Client: The target is a DUF1871 domain-containing protein from Sphingomonadaceae.

Target sequence: MSEDTSLQMVRIVLHWAWDPIGVRGVEEAADEYDMYAPQVLKMLKANTPAEQIAGYLTSVVRDRMELPVQPDRDNDVSRMLQQLIVTSQ

Starting nanobody: DVQLVESGGGLVQAGGSLRLSCAASGFTYSDHIMYWGRQAPGKGREWVSGIVPNGSTTYYADSVKGRFTISRDNAKNTLYLQMNNLKPEDTALYYCARSIEGEQPKLYWGQGTQVTVSS

The predicted pose of the binder on its target:
């Protein structure tokens, strides 16, 4: 999977599966989480354990968005990212 | 400095109406998606509604769809929420928020205006 394709897949997962603000499916808000996707991809390429990826997502929700944390969602999203996003070594 | 100041809250009986306002400053208001959120006592903040920069598309949480109407006046840098057929479960502190900018990865919330719906 190309790096551009991997990044687009991360963007899709953050919008459709993660979506802490609640804008799922709103075309004009599809880029709302795009600034977090490069760090997620970097962690995936480094074979970062799922729980550490979830910790990053949780920190964004708590510190950047000031929304209630949802650890189960963030754990599920992190495992989904690892299963769906193929990175080369 | 980004400032968002909500007003128009109050006490209203179930079935009643209120109109909230949000005055925005410190950023290019017309470039941003704007949101309303709310936080009921003892609960986490939840998203309520959003409106695109030019006002052409509005969207709502299922719990308020058909009862609430979001609008904006870009000439006055002001966001509105018309709330009709209010229910006790709508009781909350209501906040407006500005969409995230790519260079500033933070969602900005106002201070909130209290809406209390009595049965």

Consultant: Every structure and every effect on binding here is a computed prediction, not a measurement.

Client: What does Y59M do? In the binder's CDR2, Y59 rests against the target's V26.

Consultant: Predicted binding is improved, and this variant becomes the incumbent, the design to beat. M59 reaches the target's V23 as well as V26, although binder W47 loses target G22 and binder I100 loses target M35. A flexible, nonpolar chain probably fits these loop valines better than a rigid ring.

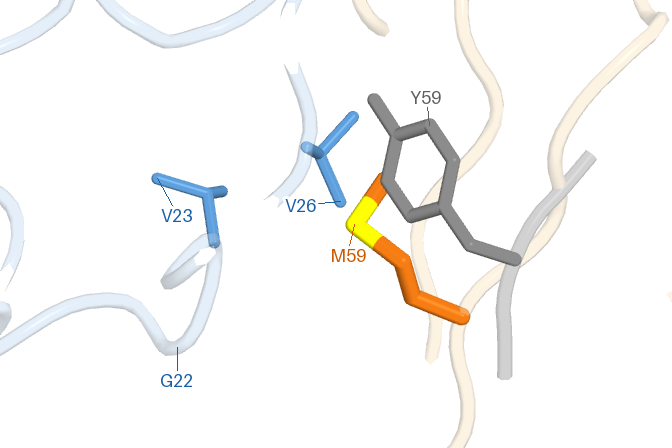
Y59M beside target G22, V23 and V26, with the old side chain gray, the new one orange and target residues blue. Each close-up shows one of several predicted models, with close polar atoms joined by dashes; the text goes by what most predictions agree on, which may be fewer bonds.

Client: And S99N in CDR3, where the serine only grazes the target's E32?

Consultant: It underperforms in silico, so S99 stays. N99 forms a hydrogen bond to E32, and the contacts do not explain the decline.

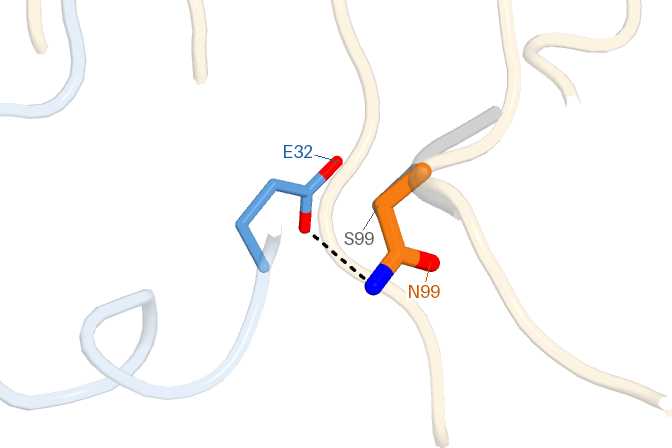
S99N shown with target E32.

Client: CDR1's Y35 lies against target I21 and V23 and hydrogen-bonds to E32. What about Y35T?

Consultant: Predicted binding is greatly reduced. The nanobody docks differently, with T35 just brushing target I12. Threonine is presumably too short to span the nonpolar patch and reach the glutamate.

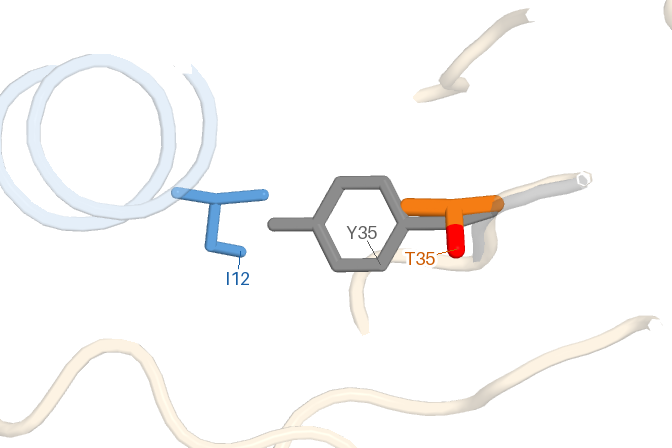
Y35T near target I12, with the old binder laid onto the new pose.

Client: How does S99Y fare, putting a ring where serine skims target E32?

Consultant: It is a poorer predicted binder. Y99 contacts target I21, E32, M35, Y36 and M65 and hydrogen-bonds to Y36. Binder I33 gains contact with E32, while binder I100 loses its hold there. The ring may crowd its neighbors, so extra contacts need not mean a better fit.

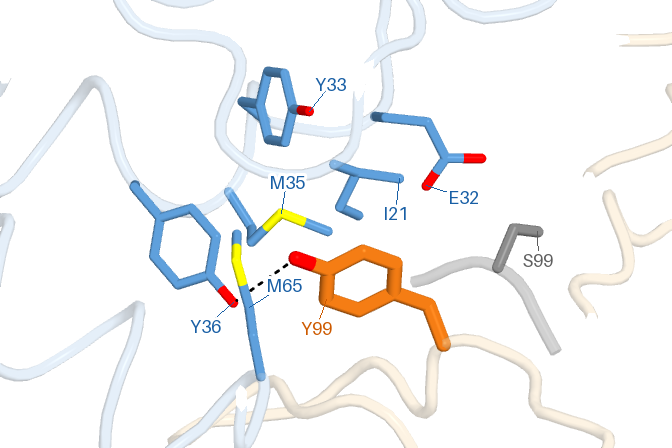
S99Y among target I21, E32, M35, Y36 and M65.

Client: Consider Y35W+V52I. Y35 engages target I21, V23 and E32, and CDR2's V52 touches target E28.

Consultant: The predicted effect is negative. The pose shifts, placing W35 against target I12 and W16, and I52 against target M80, Q83 and L84. Losing the tyrosine hydroxyl may matter, but neither change is isolated.

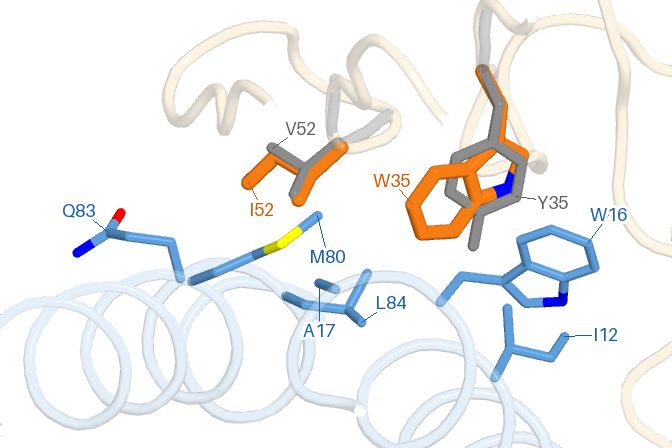
Y35W+V52I with target I12, W16, M80, Q83 and L84, the old binder laid onto the new pose.

Client: What about I100G? This CDR3 isoleucine leans on target E32 and Y36, and its backbone hydrogen-bonds to E32.

Consultant: It is predicted to diminish binding sharply. G100 makes only faint contact with target E32 and M35. Removing the side chain likely costs packing and loosens the loop.

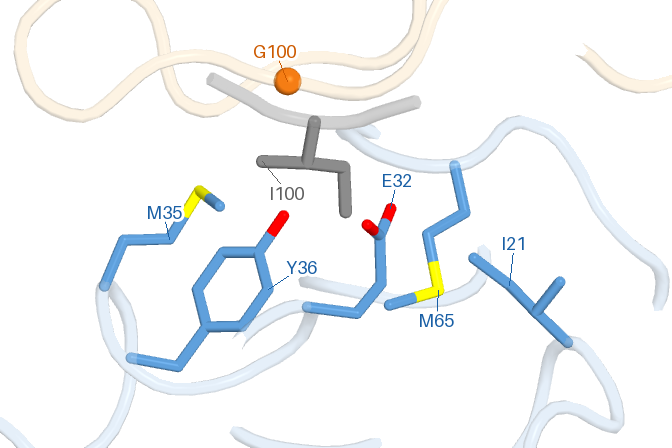
I100G with target I21, E32, M35, Y36 and M65.

Client: And E101S, at a CDR3 position with no consistent target contact?

Consultant: This variant outperforms the incumbent in silico, so E101S is carried forward with Y59M. S101 has no lasting contact either, so contacts do not explain the gain. Shedding a negative charge might ease repulsion from the target's acidic residues.

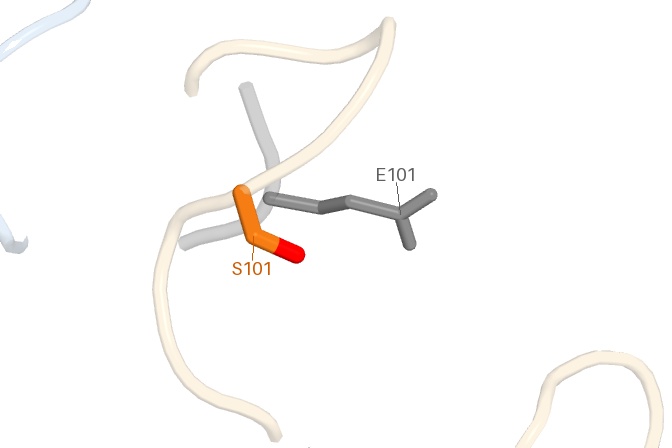
E101S, with no target residue close enough to draw.

Client: What happens with S99R, given the serine's marginal contact with target E32?

Consultant: It is a much poorer predicted binder. R99 forms salt bridges with target D31 and E32 and touches M35, but binder I100 loses target E32 and Y36. Arginine's size seems to outweigh its complementary charge.

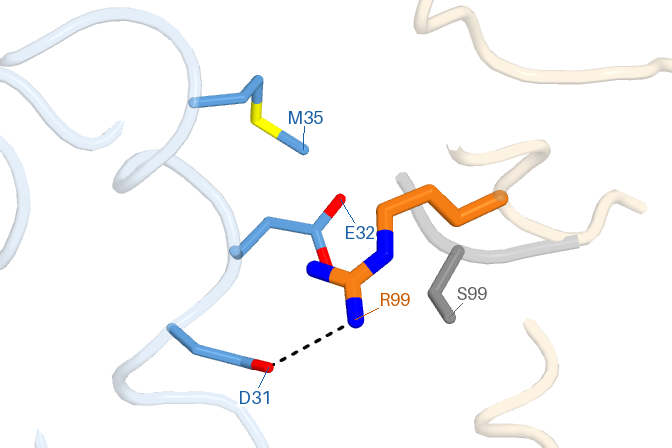
S99R beside target D31, E32 and M35.

Client: Take V52Y+I100L. V52 meets target E28, while I100 holds target E32 and Y36.

Consultant: The predicted effect is strongly negative. No reliable docking emerges, so there are no new contacts to interpret, and neither change can be blamed alone.

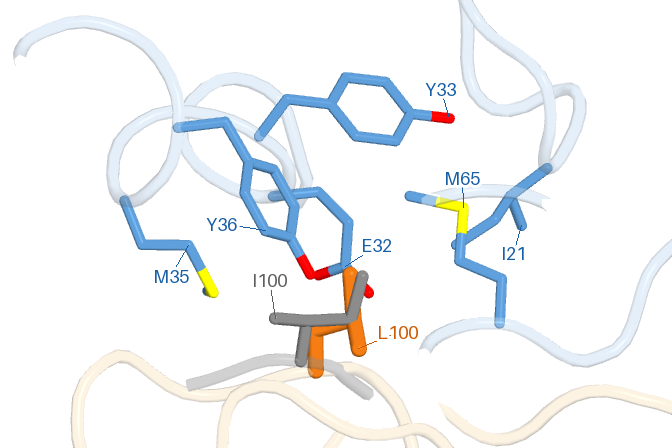
The I100L change with target I21, E32, M35, Y36 and M65.

Client: How about I100S, a small polar residue where isoleucine meets target E32 and Y36?

Consultant: Predicted binding is reduced. S100 keeps the backbone hydrogen bond to E32 and adds one from its side chain, but no longer packs against Y36; nor does binder P105. Polar bonding may partly offset the lost bulk, which would explain why glycine fares worse.

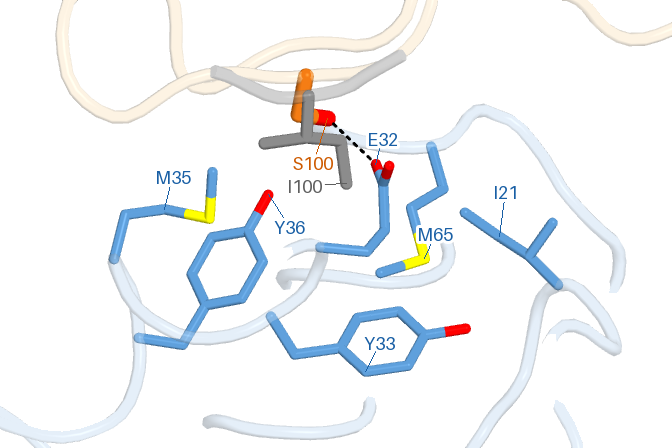
I100S amid target I21, E32, M35, Y36 and M65.

Client: What does Y35L do to the tyrosine's site on target I21, V23 and E32?

Consultant: It underperforms badly in silico, and no dependable pose is found. Nonpolar character alone appears insufficient, since leucine lacks both tyrosine's reach and its hydroxyl.

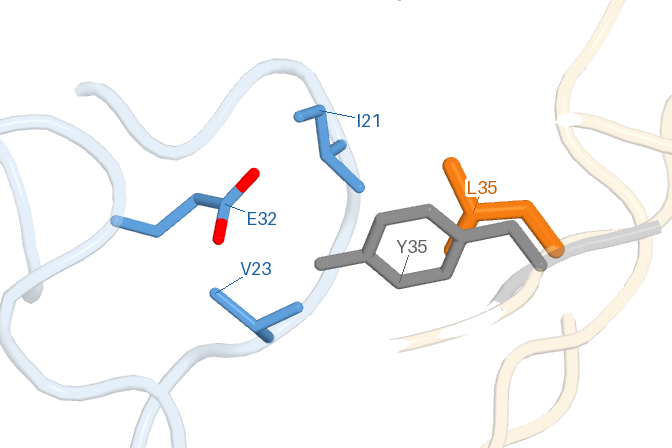
Y35L with target I21, V23 and E32.

Client: CDR3's L107 nestles against target I21 and M65 and pairs backbone to backbone with R64. What about L107Y?

Consultant: Predicted binding is greatly reduced. Y107 keeps those contacts and hydrogen-bonds to target E32. However, binder I100 loses its bond to E32 and its packing on target Y36, and binder P105 loses its bond to Y36. The ring probably disturbs how the loop sits.

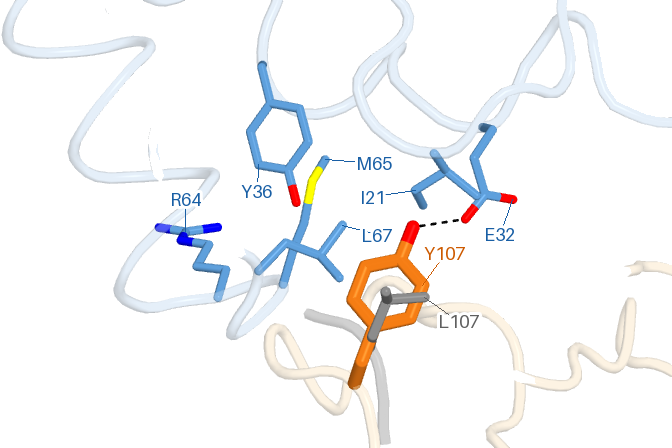
L107Y among target I21, E32, Y36, R64 and M65.

Client: And S56L in CDR2, where the serine lightly brushes target E28?

Consultant: Predicted binding is essentially unchanged, and the incumbent stays. L56 finds no steady partner, suggesting that this position is peripheral.

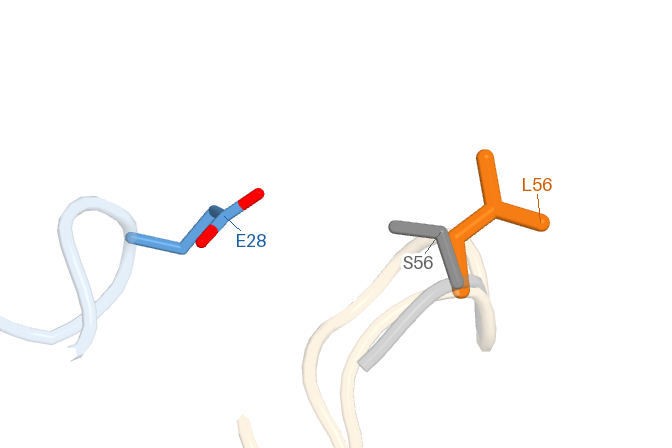
S56L near target E28.

Client: What of S99L, replacing the serine that hardly reaches target E32?

Consultant: It is predicted to diminish binding greatly, with no trustworthy pose. A branched, nonpolar side chain may be a poor neighbor for that carboxylate.

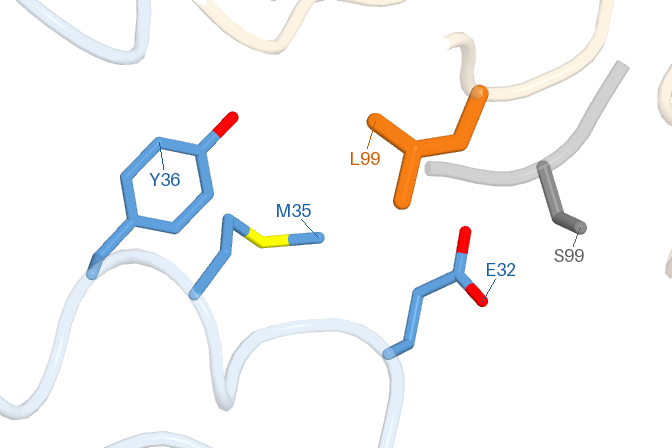
S99L with target E32, M35 and Y36.

Client: How does S56N+S99N fare? The serines graze target E28 and E32, respectively.

Consultant: The pair is predicted to boost binding, and both changes join the incumbent. N56 has no stable contact, while N99 packs against E32 and hydrogen-bonds to its side chain and backbone. Binder I33 gains E32 and the backbone of binder P105 bonds to target R64, although binder I100 lets go of target E32 and Y36.

N99 appears to take over the grip on E32. Still, S99N alone underperforms in the earlier background without E101S, and S56N is never tested alone, so neither earns sole credit.

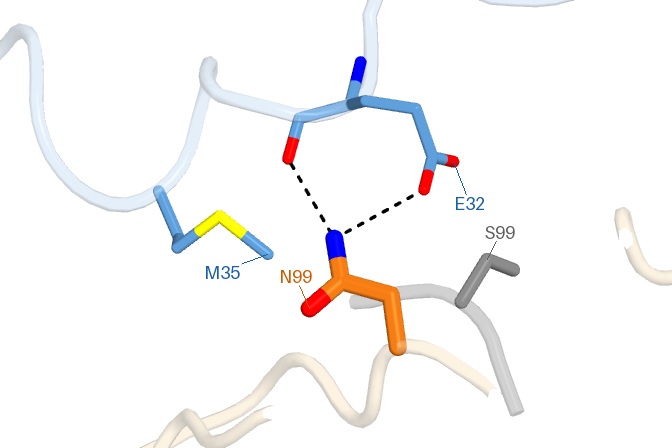
The S99N change beside target E32 and M35.

Client: Consider I33L+N99L. CDR1's I33 touches target A29 and E32, and N99 hydrogen-bonds to E32.

Consultant: This is a far poorer predicted binder. L33 keeps only A29, L99 touches E32 without hydrogen bonding, and binder P105 loses its bond to target R64. The missing polar bonds are a plausible cause, though this variant cannot separate the changes.

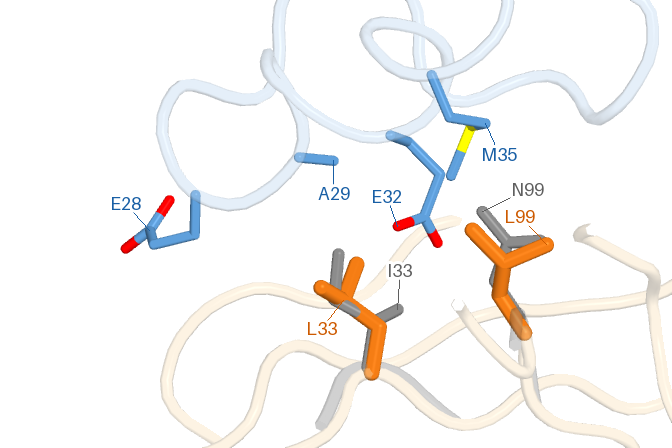
I33L+N99L with target E28, A29, E32 and M35.

Client: What about Q104W+L107W in CDR3? Q104 skims target R64, while L107 contacts target I21 and M65 and bonds to R64's backbone.

Consultant: The predicted effect is strongly negative. W104 lies against R64, W107 keeps leucine's contacts, and binder K106 gains a salt bridge to target E66. Yet binder I33 loses target E32, and binder Y35 loses target V23. Together, the large rings may push CDR1 out of place.

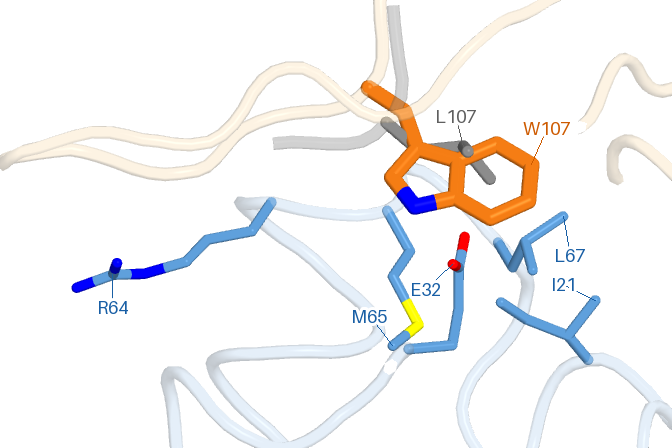
The L107W change among target I21, E32, R64, M65 and L67.

Client: And L107M, at that same site on target I21, R64 and M65?

Consultant: It underperforms heavily in silico. M107 retains those contacts and binder I100 regains target E32 and Y36, but binder I33 loses E32 and binder N99 loses its bond to E32's backbone. Leucine's exact shape may help seat the loop, though the contacts hardly explain so large a drop.

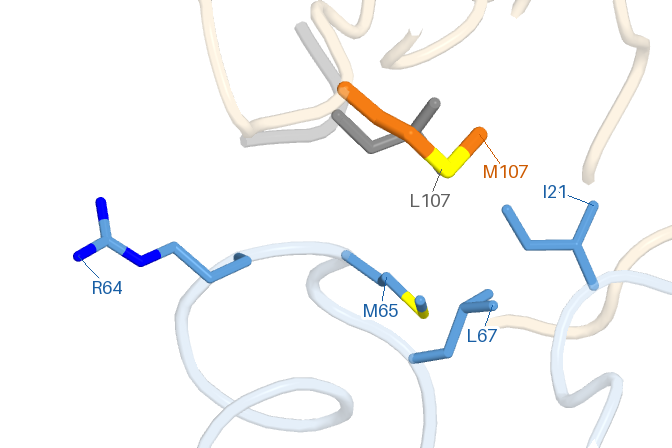
L107M with target I21, R64, M65 and L67.

Client: What does N99L do by itself, given the asparagine's packing and hydrogen bonds with target E32?

Consultant: Predicted binding is sharply reduced. L99 touches target E32 and M35, but its side chain cannot hydrogen-bond, which is the likely cost. This change is thus enough for a large loss even without I33L.

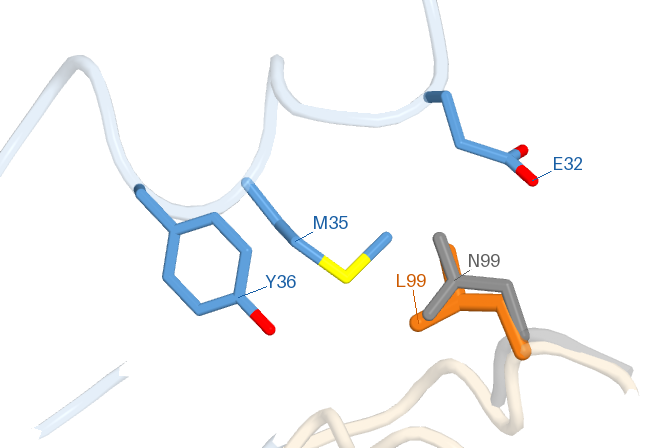
N99L beside target E32, M35 and Y36.

Client: Which design comes out on top?

Consultant: Y59M+E101S+S56N+S99N is a far better predicted binder than the start, with a confidently modelled interface.

Its sequence: DVQLVESGGGLVQAGGSLRLSCAASGFTYSDHIMYWGRQAPGKGREWVSGIVPNGNTTMYADSVKGRFTISRDNAKNTLYLQMNNLKPEDTALYYCARNISGEQPKLYWGQGTQVTVSS

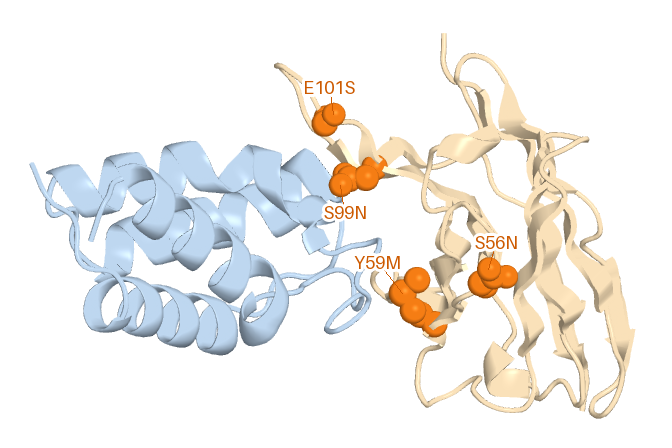
The whole final complex, with the target pale blue, the binder pale orange and side chains that differ from the start as orange spheres.

Client: What does this target want from a binder?

Consultant: The predictions favor hydrogen bonds to the target's helical E32, surrounded by well-fitted nonpolar packing. Binder Y35 supplies both, bonding to E32 while covering target I21 and V23. A compact polar residue suits binder position 99, with asparagine favored in the company of N56 and S101.

Leucine is preferred at binder position 107, against target I21 and M65, and methionine at 59, against target V23 and V26. Isoleucine beats glycine and serine at 100, at least alongside S99. Binder I33, W47, V52 and T57 add packing, while P105, K106, L107 and W109 hold the target stretch from R64 to L67, partly through backbone hydrogen bonds.

The predictions disfavor replacing binder Y35 or L107, shrinking I100, and placing bulky or purely nonpolar residues at 99. They also caution against judging a change by its own new contacts, since several variants gain an interaction while their neighbors lose theirs.